# Shaping an antibody against LolB

The target is the outer-membrane lipoprotein LolB from a Porticoccaceae bacterium.

Target sequence: MRNGLRVSLIFLLLLSGCLTQNTQEEQNEQKINIFSNQNWTIRSKISFSNSEEQGFATLKWRQRKDNHYIDLKFPLNKKIFISGDNKISKISHNDQNHIFETEHAAQKLVGLSLPFSNLKWWIKGMQVPNKPTTELLVDENKLTKEFSQDGWIIQLDDYKNINDQLLPMKIAMRGQKNWLILKILSWEF

Starting antibody Fv, its heavy (H:) and light (L:) chains each numbered sequentially: VH: EVQLVESGGSVVQPGRALRLSCAASGITISDNSMYWVRQAPGKGLEWLGVIYSDSGLIYYADSVKGRFTISRDNSKNTLYLQMNSLRIEDTAVYYCAKDPYYKSRDNGDFGVWGQGTTVTVSS VL: QSVLTQPRSVSGSPGQSVTISCTGTSSDIGDFSSLSWYQQHPGKAPKFMIYDVKNRHSGVPDRFSGSKSGNTASLIISGLQAEDEADYYCSSKTIIPFMVFGGGTQLTVL

Predicted complex (target, then binder):
């Protein structure tokens, strides 16, 4: 009787909490879940600050499902090209190729210790699914202005209607000492 | 009824240290962005720093960076300001406040300020 | 150190409307900013009035409203009452997660 009562109480509490939270999250997700396309291309100006320098570059990021093709053009004709999948990537520089774990791609591109698996969502102005979100700020039109995940603050601005979707044209990502800012020139699908 | 109560303000000599406390009720400190603000006598408000709900993110104003440290004790629901190497220009009323960050239309008490605690630095 | 510019003082008679401006650079008020307004009576802690440009905090009368155009935010107080006599501060939370305050505006109700 005591074990049955404890199990029933725990089960009821879990069900009540899950049902309430799940209903709200589904409604919010459906209302603002406009960008689910796995194929996209972003062209952007970027600026960044890492532990050693501040810099700027022109970005072209083509994503095709789990495959990425990322071009960065820095001042003085410095170029970086990265391609790969969710696990393994290749960086190309001066006719030499180096293989590395995809999760470290932001470090290779701009010297930021920012998980690539998170960057794929944040670059679209989206929360990483199934991760805790804090400091969520939504504007009067129900568009996300700010959220925090995994020790980063993500800020979104300048939404435009593109292919019947409201997409941010300005994205900022800020860690403790580092930041990355995108001023997006175009979204393509 | 959200309440923030600062304490620990006193008269101290330049170069000394002081720790201020901000006890919260009606909100959970660890779930909110919290900040410190000061107001020197006859002057405007000056933001000092913020601690985000993720305890790995803390930012400071340039005027206090390196001298002041923000921390919290989640078990006591209390925010702290450790002030080192105090200067005469640090004389002010010190307020803690909740960032007006929210997730719903009903904002309740999300923009709460404490009543302040006075720090006087004089020789 | 304030980087937001407010008029030092404004005045109005009971029943009139006044506007308090808050001006910064595009990095202070423009992109990624979240603008707020605070009221402070003498000897009291500041009171949060407006957040995110135009949203009134709970218990703030409808006669207080906020707006933004370009790099200028405005607090509009219509139907002035004697109790509105106070100092008013704007603040901006910007791309860098700094909060900066304006220098404050003293409102006198004549």
């Amino acid at each position: 009787m005591r074990n049955g009562l404890r199990v029933s109480l725990i089960f009821l509490l879990l069900l009540s909490g899950c049902l309430t939270q799940n209903t709200q999250e589904e409604q919010n997700e459906q209302k603002i879940n406009i960008f689910s396309n796995q194929n996209w291309t972003i062209r952007s100006k970027i600026s960044f600050s890492n532990s050693e320098e501040q810099g700027f570059a022109t970005l072209k990021w083509r994503q095709r499902k789990d495959n990425h093709y990322i071009d960065l053009k820095f001042p003085l004709n410095k170029k970086i090209f990265i391609s790969g999948d969710n696990k393994i990537s290749k960086i190309s520089h001066n006719d030499q190729n180096h293989i590395f774990e995809t999760e470290h791609a932001a470090q290779k591109l701009v010297g930021l210790s920012l998980p690539f698996s998170n960057l794929k969502w944040w670059i679209k102005g989206m929360q990483v699914p199934n991760k805790p979100t804090t400091e969520l700020l939504v504007d009067e039109n129900k568009l996300t202005k700010e959220f925090s995940q995994d020790g980063w603050i993500i800020q979104l601005d300048d939404y435009k209607n593109i292919n019947d979707q409201l997409l941010p044209m300005k994205i900022a990502m800020r860690g403790q000492k580092n930041w990355l800012i995108l001023k997006i020139l175009s979204w393509e699908f | 009824e959200v309440q923030l109560v600062e304490s620990g303000g006193s008269v101290v000599q330049p170069g000394r240290a002081l720790r201020l406390s901000c006890a919260a009720s009606g909100i959970t400190i660890s779930d909110n962005s919290m900040y410190w603000v000061r107001q020197a006598p006859g002057k405007g408000l000056e933001w000092l720093g913020v601690i985000y709900s993720d305890s790995g993110l803390i930012y400071y104003a340039d005027s206090v960076k390196g001298r002041f440290t923000i921390s919290r004790d989640n078990s006591k629901n209390t925010l702290y300001l450790q002030m080192n190497s105090l200067r005469i220009e640090d004389t002010a009323v010190y307020y803690c406040a909740k960032d007006p960050y929210y997730k719903s239309r009903d904002n309740g008490d999300f923009g709460v300020w404490g009543q302040g605690t006075t720090v006087t630095v004089s020789s | 150190q304030s980087v937001l510019t407010q008029p030092r003082s404004v005045s109005g008679s009971p029943g009139q409307s006044v506007t308090i401006s808050c001006t910064g650079t595009s990095s202070d008020i423009g992109d990624f900013s979240s603008l707020s307004w605070y009221q402070q009576h003498p000897g009291k802690a500041p009171k949060f009035m407006i957040y995110d440009v135009k949203n009134r905090h709970s218990g703030v009368p409808d006669r207080f409203s906020g707006s933004k155009s370009g790099n200028t935010a405005s607090l509009i107080i219509s139907g002035l009452q004697a109790e509105d006599e106070a100092d008013y501060y704007c603040s901006s939370k910007t791309i860098i997660p700094f909060m900066v305050f304006g220098g404050g505006t003293q409102l006198t109700v004549l």

Every structure and outcome here is a computed prediction, not a laboratory measurement.

## Round 1: H:D54Q and H:Y101V

H:D54 in CDR-H2 has no stable target contact, while H:Y101 in CDR-H3 grazes L136 and L137 (unprefixed residues are the target's). Keep or toss these substitutions, binding-wise?

Toss; predicted binding worsens, and the starting design remains the running best. H:Q54 reaches T134, but the shorter H:V101 loses touch with the leucines. Either change could be responsible.

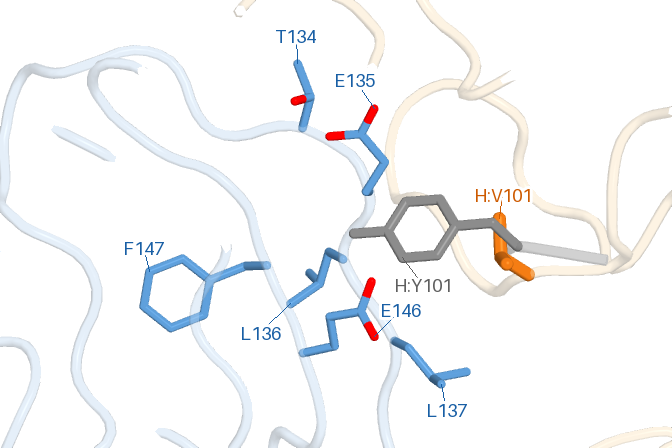
H:Y101V near L136 and L137, with the old side chain gray, the new one orange and target residues blue. Throughout, dashed lines are the polar contacts of just the one model drawn; only those that persist from model to model count as bonds in the text.

## Round 2: H:Y101R and H:D109Y

H:Y101 skims the two leucines, and H:D109, also in CDR-H3, has no regular partner. Does this pair raise predicted binding?

It does, and it becomes the running best. H:R101 rests against L137, H:Y109 brushes E29 and L136, and H:Y52 gains a hydrogen bond to E146. Arginine's long hydrocarbon stem may suit the leucine, and the added net positive charge may suit this acidic neighborhood, but neither substitution can be credited alone.

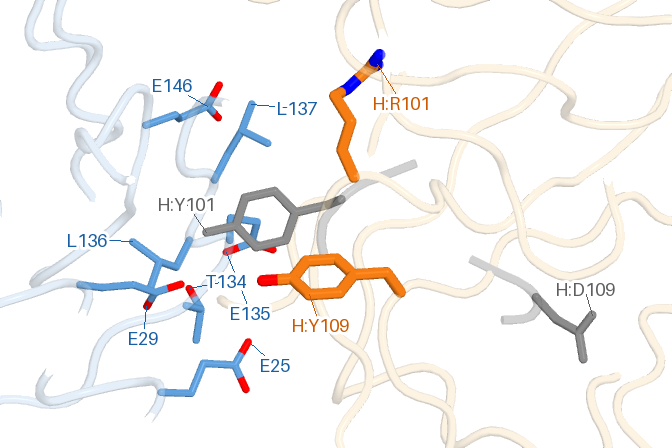
H:Y101R and H:D109Y with E29, L136, L137 and E146.

## Round 3: H:Y102R

H:Y102 in CDR-H3 lies against E135, L137 and E146 and hydrogen-bonds to E146. In what direction, if any, would arginine move predicted binding?

Sharply downward. H:R102 forms salt bridges with both glutamates and a hydrogen bond to the E135 backbone, but loses L137. Charge pairing apparently cannot replace the ring's fit.

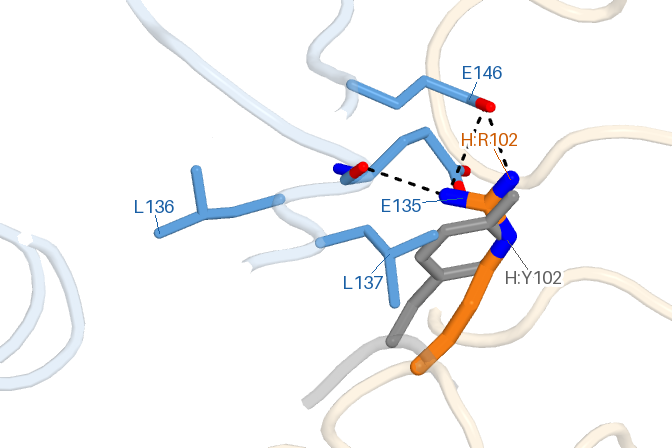
H:Y102R with E135, L137 and E146.

## Round 4: H:Y102S

Serine keeps a hydroxyl but removes the ring that spans E135, L137 and E146. Is this variant predicted to bind less well than the running best?

Yes, far weaker binding is predicted. The variant has no reliable pose, so its contacts are unknown. Serine is probably too short to do tyrosine's job.

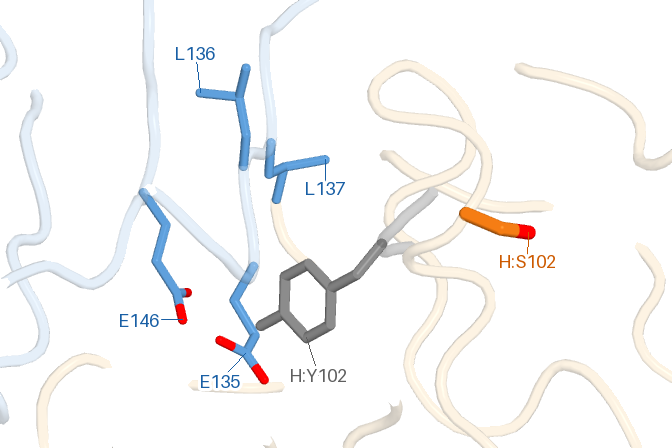
H:Y102S laid onto the earlier design's pose, near E135, L137 and E146.

## Round 5: H:Y102K

Lysine puts a flexible, positive chain where the tyrosine meets those same residues. Is the prediction better, worse or a tie?

Much worse, again without a trustworthy placement. Together, the three replacements suggest that this site needs tyrosine's broad ring, perhaps with its hydroxyl. H:Y102 stays.

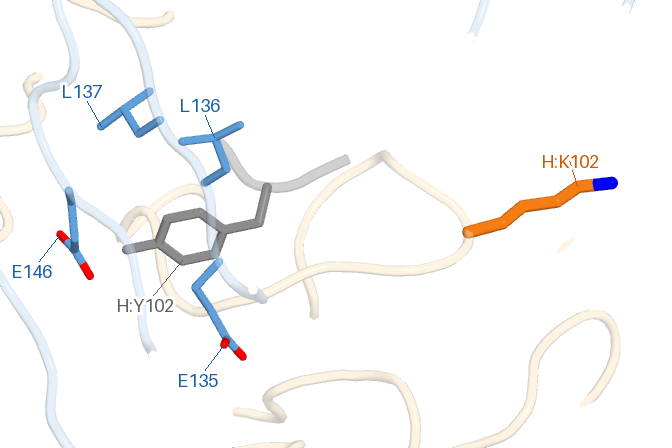
H:Y102K overlaid on the earlier design's pose, beside E135, L137 and E146.

## Round 6: L:I96G

L:I96 in CDR-L3 leans on R174, and glycine removes its side chain entirely. Keep or toss?

Keep; predicted binding improves, giving a new running best. The backbone of L:G96 hydrogen-bonds to Q155, and H:S33 settles against E135, although H:L57 leaves G175 and L:S33 loses its backbone bond to K145. Glycine's small size and flexibility may let the loop approach the target's strand.

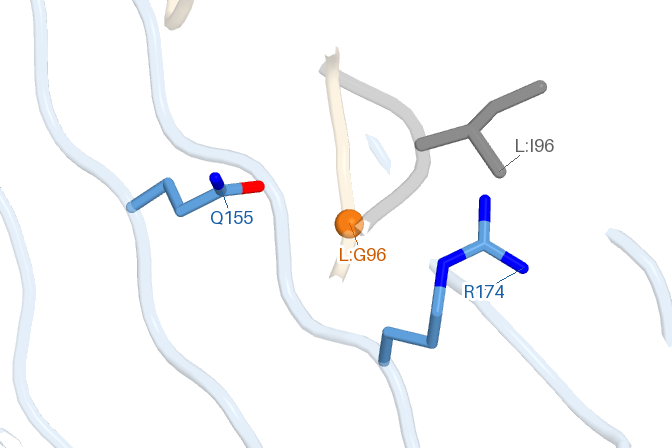
L:I96G with Q155 and R174.

## Round 7: L:I95Q and L:F98L

In the same loop, L:I95 contacts A172 and I181, and L:F98 lies against R174. Do these substitutions raise predicted binding?

They don't; they lower it and are dropped. L:Q95 only grazes Q155, R174 and I181, L:L98 has no lasting contact, and L:K54 loses its salt bridge with E140. A polar amide may fit the nonpolar patch poorly, or R174 may favor a ring; the pair cannot separate these explanations.

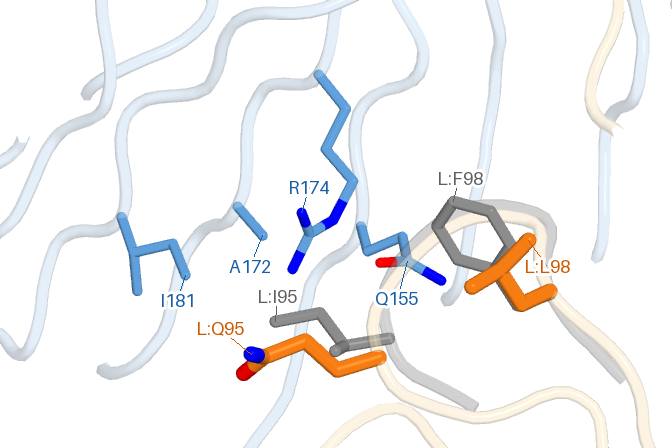
L:I95Q and L:F98L with Q155, A172, R174 and I181.

## Round 8: H:F110E

H:F110 in CDR-H3 makes no consistent contact with the target. Which way, if any, would glutamate move predicted binding?

Upward, and this variant becomes the running best. H:E110 has no regular partner either, though H:S53 now meets T134. The contacts do not explain the gain well; an indirect effect on loop shape is possible.

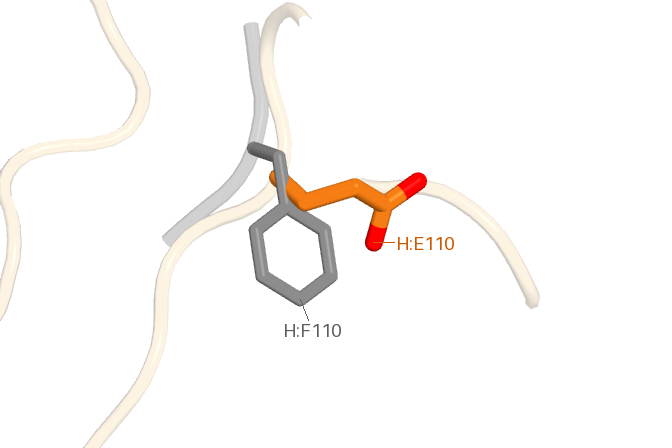
H:F110E, with no target residue close enough to draw.

## Round 9: H:S33R

H:S33 in CDR-H1 hydrogen-bonds to E135. Would one expect arginine here to bind less well than the running best?

Yes, much weaker binding is expected, so serine stays. H:R33 forms salt bridges with E135 and E146, and H:L57 reaches Q176. However, H:Y52 loses its hydrogen bond to E146, H:S53 leaves T134, and H:D54 loses its bond to the G151 backbone. The bulky arginine probably disturbs the neighboring CDR-H2.

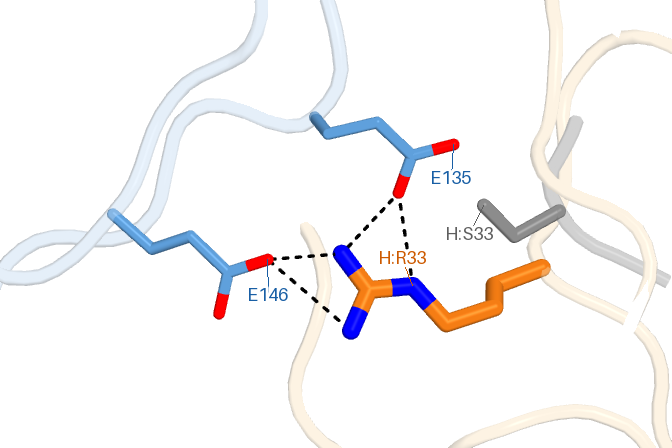
H:S33R with E135 and E146.

## Round 10: H:Y52H

H:Y52 in CDR-H2 sits against E135 and I153 and hydrogen-bonds to E146. Is histidine predicted to be better, worse or a tie?

Worse, so tyrosine stays. H:H52 keeps the packing but not the hydrogen bond, and H:Y59 slips off R174. The shorter side chain probably cannot reach E146.

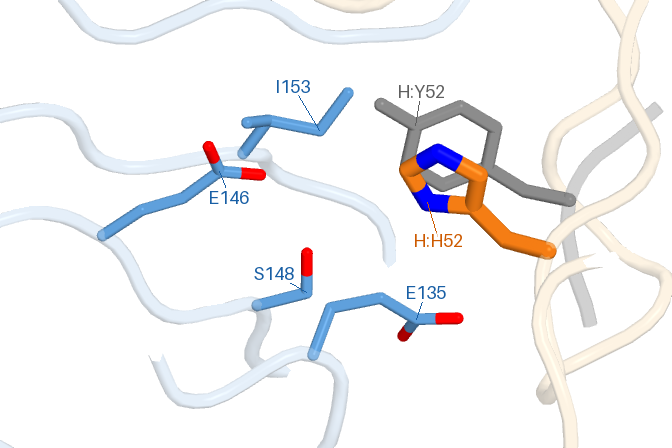
H:Y52H with E135, E146 and I153.

## Round 11: L:F32V and L:F98M

L:F32 in CDR-L1 covers Q155, L156, D157, K170, I171 and A172, and its backbone bonds to D157. L:F98 rests on R174. Keep or toss the pair?

Toss; predicted binding worsens greatly. Neither new residue holds a contact, and CDR-H2 reshuffles its own. Losing the broad footprint of L:F32 plausibly costs most, though the two changes are not separated.

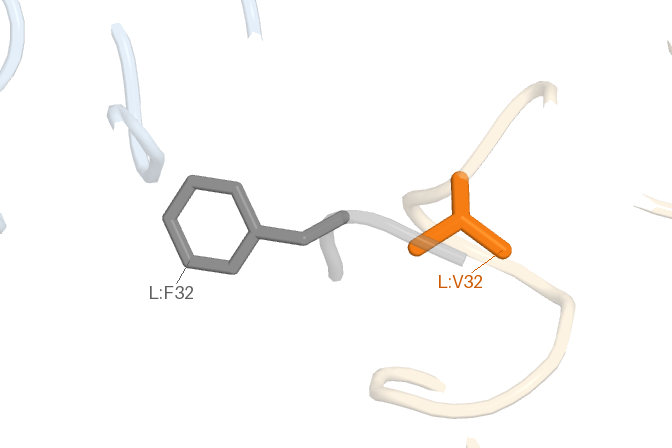
L:F32V with the old binder laid onto the new pose and no target residue near enough to draw.

## Round 12: H:R101I

H:R101 lies along L137. Does hydrophobic isoleucine raise predicted binding?

It doesn't; it lowers it. H:I101 merely brushes L136, and its neighbor H:Y102 shifts toward V138, losing E135 and E146. Arginine stays, perhaps because its reach or charge helps position the tyrosine. Isoleucine, like valine earlier, fails to engage L137.

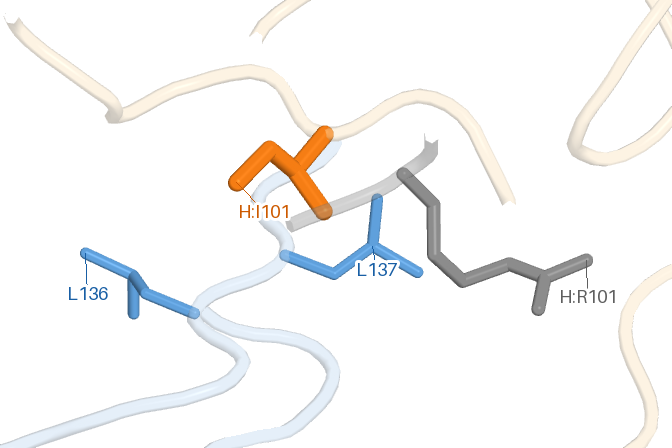
H:R101I with L136 and L137.

## Round 13: H:Y109R and L:D52Q

H:Y109 now has no steady partner, while L:D52 in CDR-L2 touches L137 and forms a salt bridge with K145. In what direction, if any, would this pair move predicted binding?

Steeply downward, so both are discarded. H:R109 finds no partner, and L:Q52 touches L137 and D139 but loses K145. The pose shifts: H:R101 pairs with E146, while H:Y52 loses its bond to that residue. The missing K145 salt bridge is a plausible cause, but H:R109 may contribute.

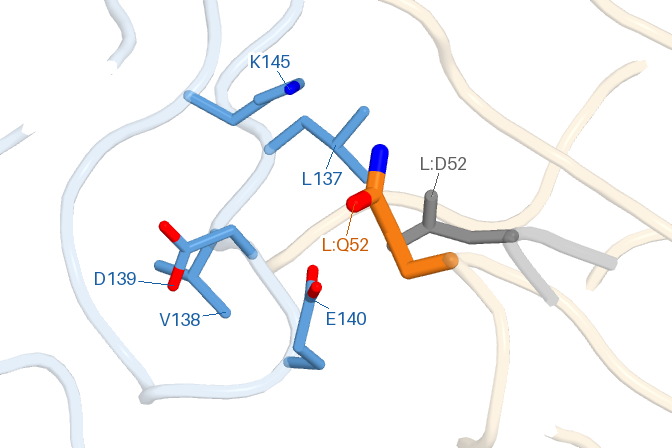
L:D52Q with L137, D139 and K145.

## Round 14: L:S33R

L:S33 in CDR-L1 only just reaches K145. Is the arginine variant expected to bind less well than the running best?

Yes, weaker binding is predicted, and serine stays. L:R33 also just grazes K145, so the contacts reveal little. Repulsion between the positive charges is one possibility.

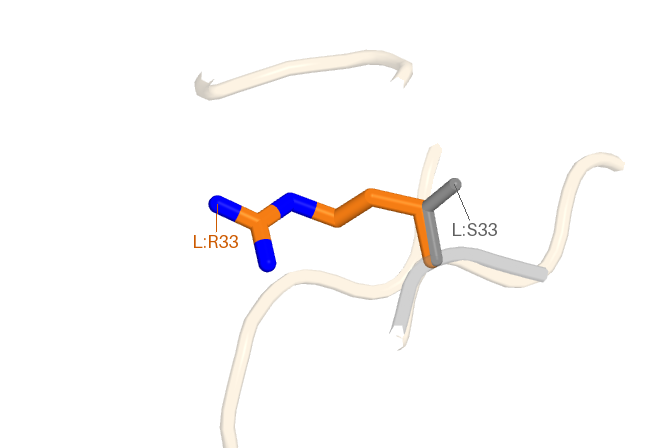
L:S33R, with no target residue within drawing range.

## The resulting design

The overall best comes from round 8 and carries H:Y101R, H:D109Y, H:F110E and L:I96G. It is predicted to bind far better than the starting design, with a confidently modelled interface.

Final sequence: VH: EVQLVESGGSVVQPGRALRLSCAASGITISDNSMYWVRQAPGKGLEWLGVIYSDSGLIYYADSVKGRFTISRDNSKNTLYLQMNSLRIEDTAVYYCAKDPRYKSRDNGYEGVWGQGTTVTVSS VL: QSVLTQPRSVSGSPGQSVTISCTGTSSDIGDFSSLSWYQQHPGKAPKFMIYDVKNRHSGVPDRFSGSKSGNTASLIISGLQAEDEADYYCSSKTIGPFMVFGGGTQLTVL

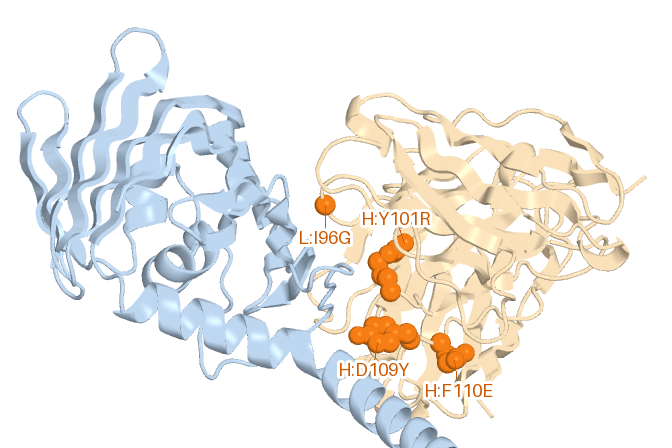
The final complex, with the target pale blue, the binder pale orange and side chains that differ from the start as orange spheres.

## What LolB wants from a binder

Around E135, L137 and E146, the predictions favor tyrosines at H:52 and H:102, which both pack and hydrogen-bond. They also favor a small serine at H:33 and arginine over isoleucine at H:101.

On the target's strands, they favor glycine at L:96, whose backbone meets Q155. Paired substitutions suggest, less firmly, keeping phenylalanine at L:32 across Q155–D157 and K170–A172, nonpolar L:I95 against A172 and I181, aromatic L:F98 on R174, and acidic L:D52 opposite K145. H:Y59, L:P97 and the salt bridges from L:D31, L:K54 and L:K93 also carry the modelled interface, but are untested.

The predictions argue against shrinking the contacting rings, placing arginine at L:33 near K145, and chasing the glutamates with positive charges at H:33 or H:102. At those two positions, new salt bridges come with much weaker predicted binding, so a good fit appears to matter more than an extra charge pair.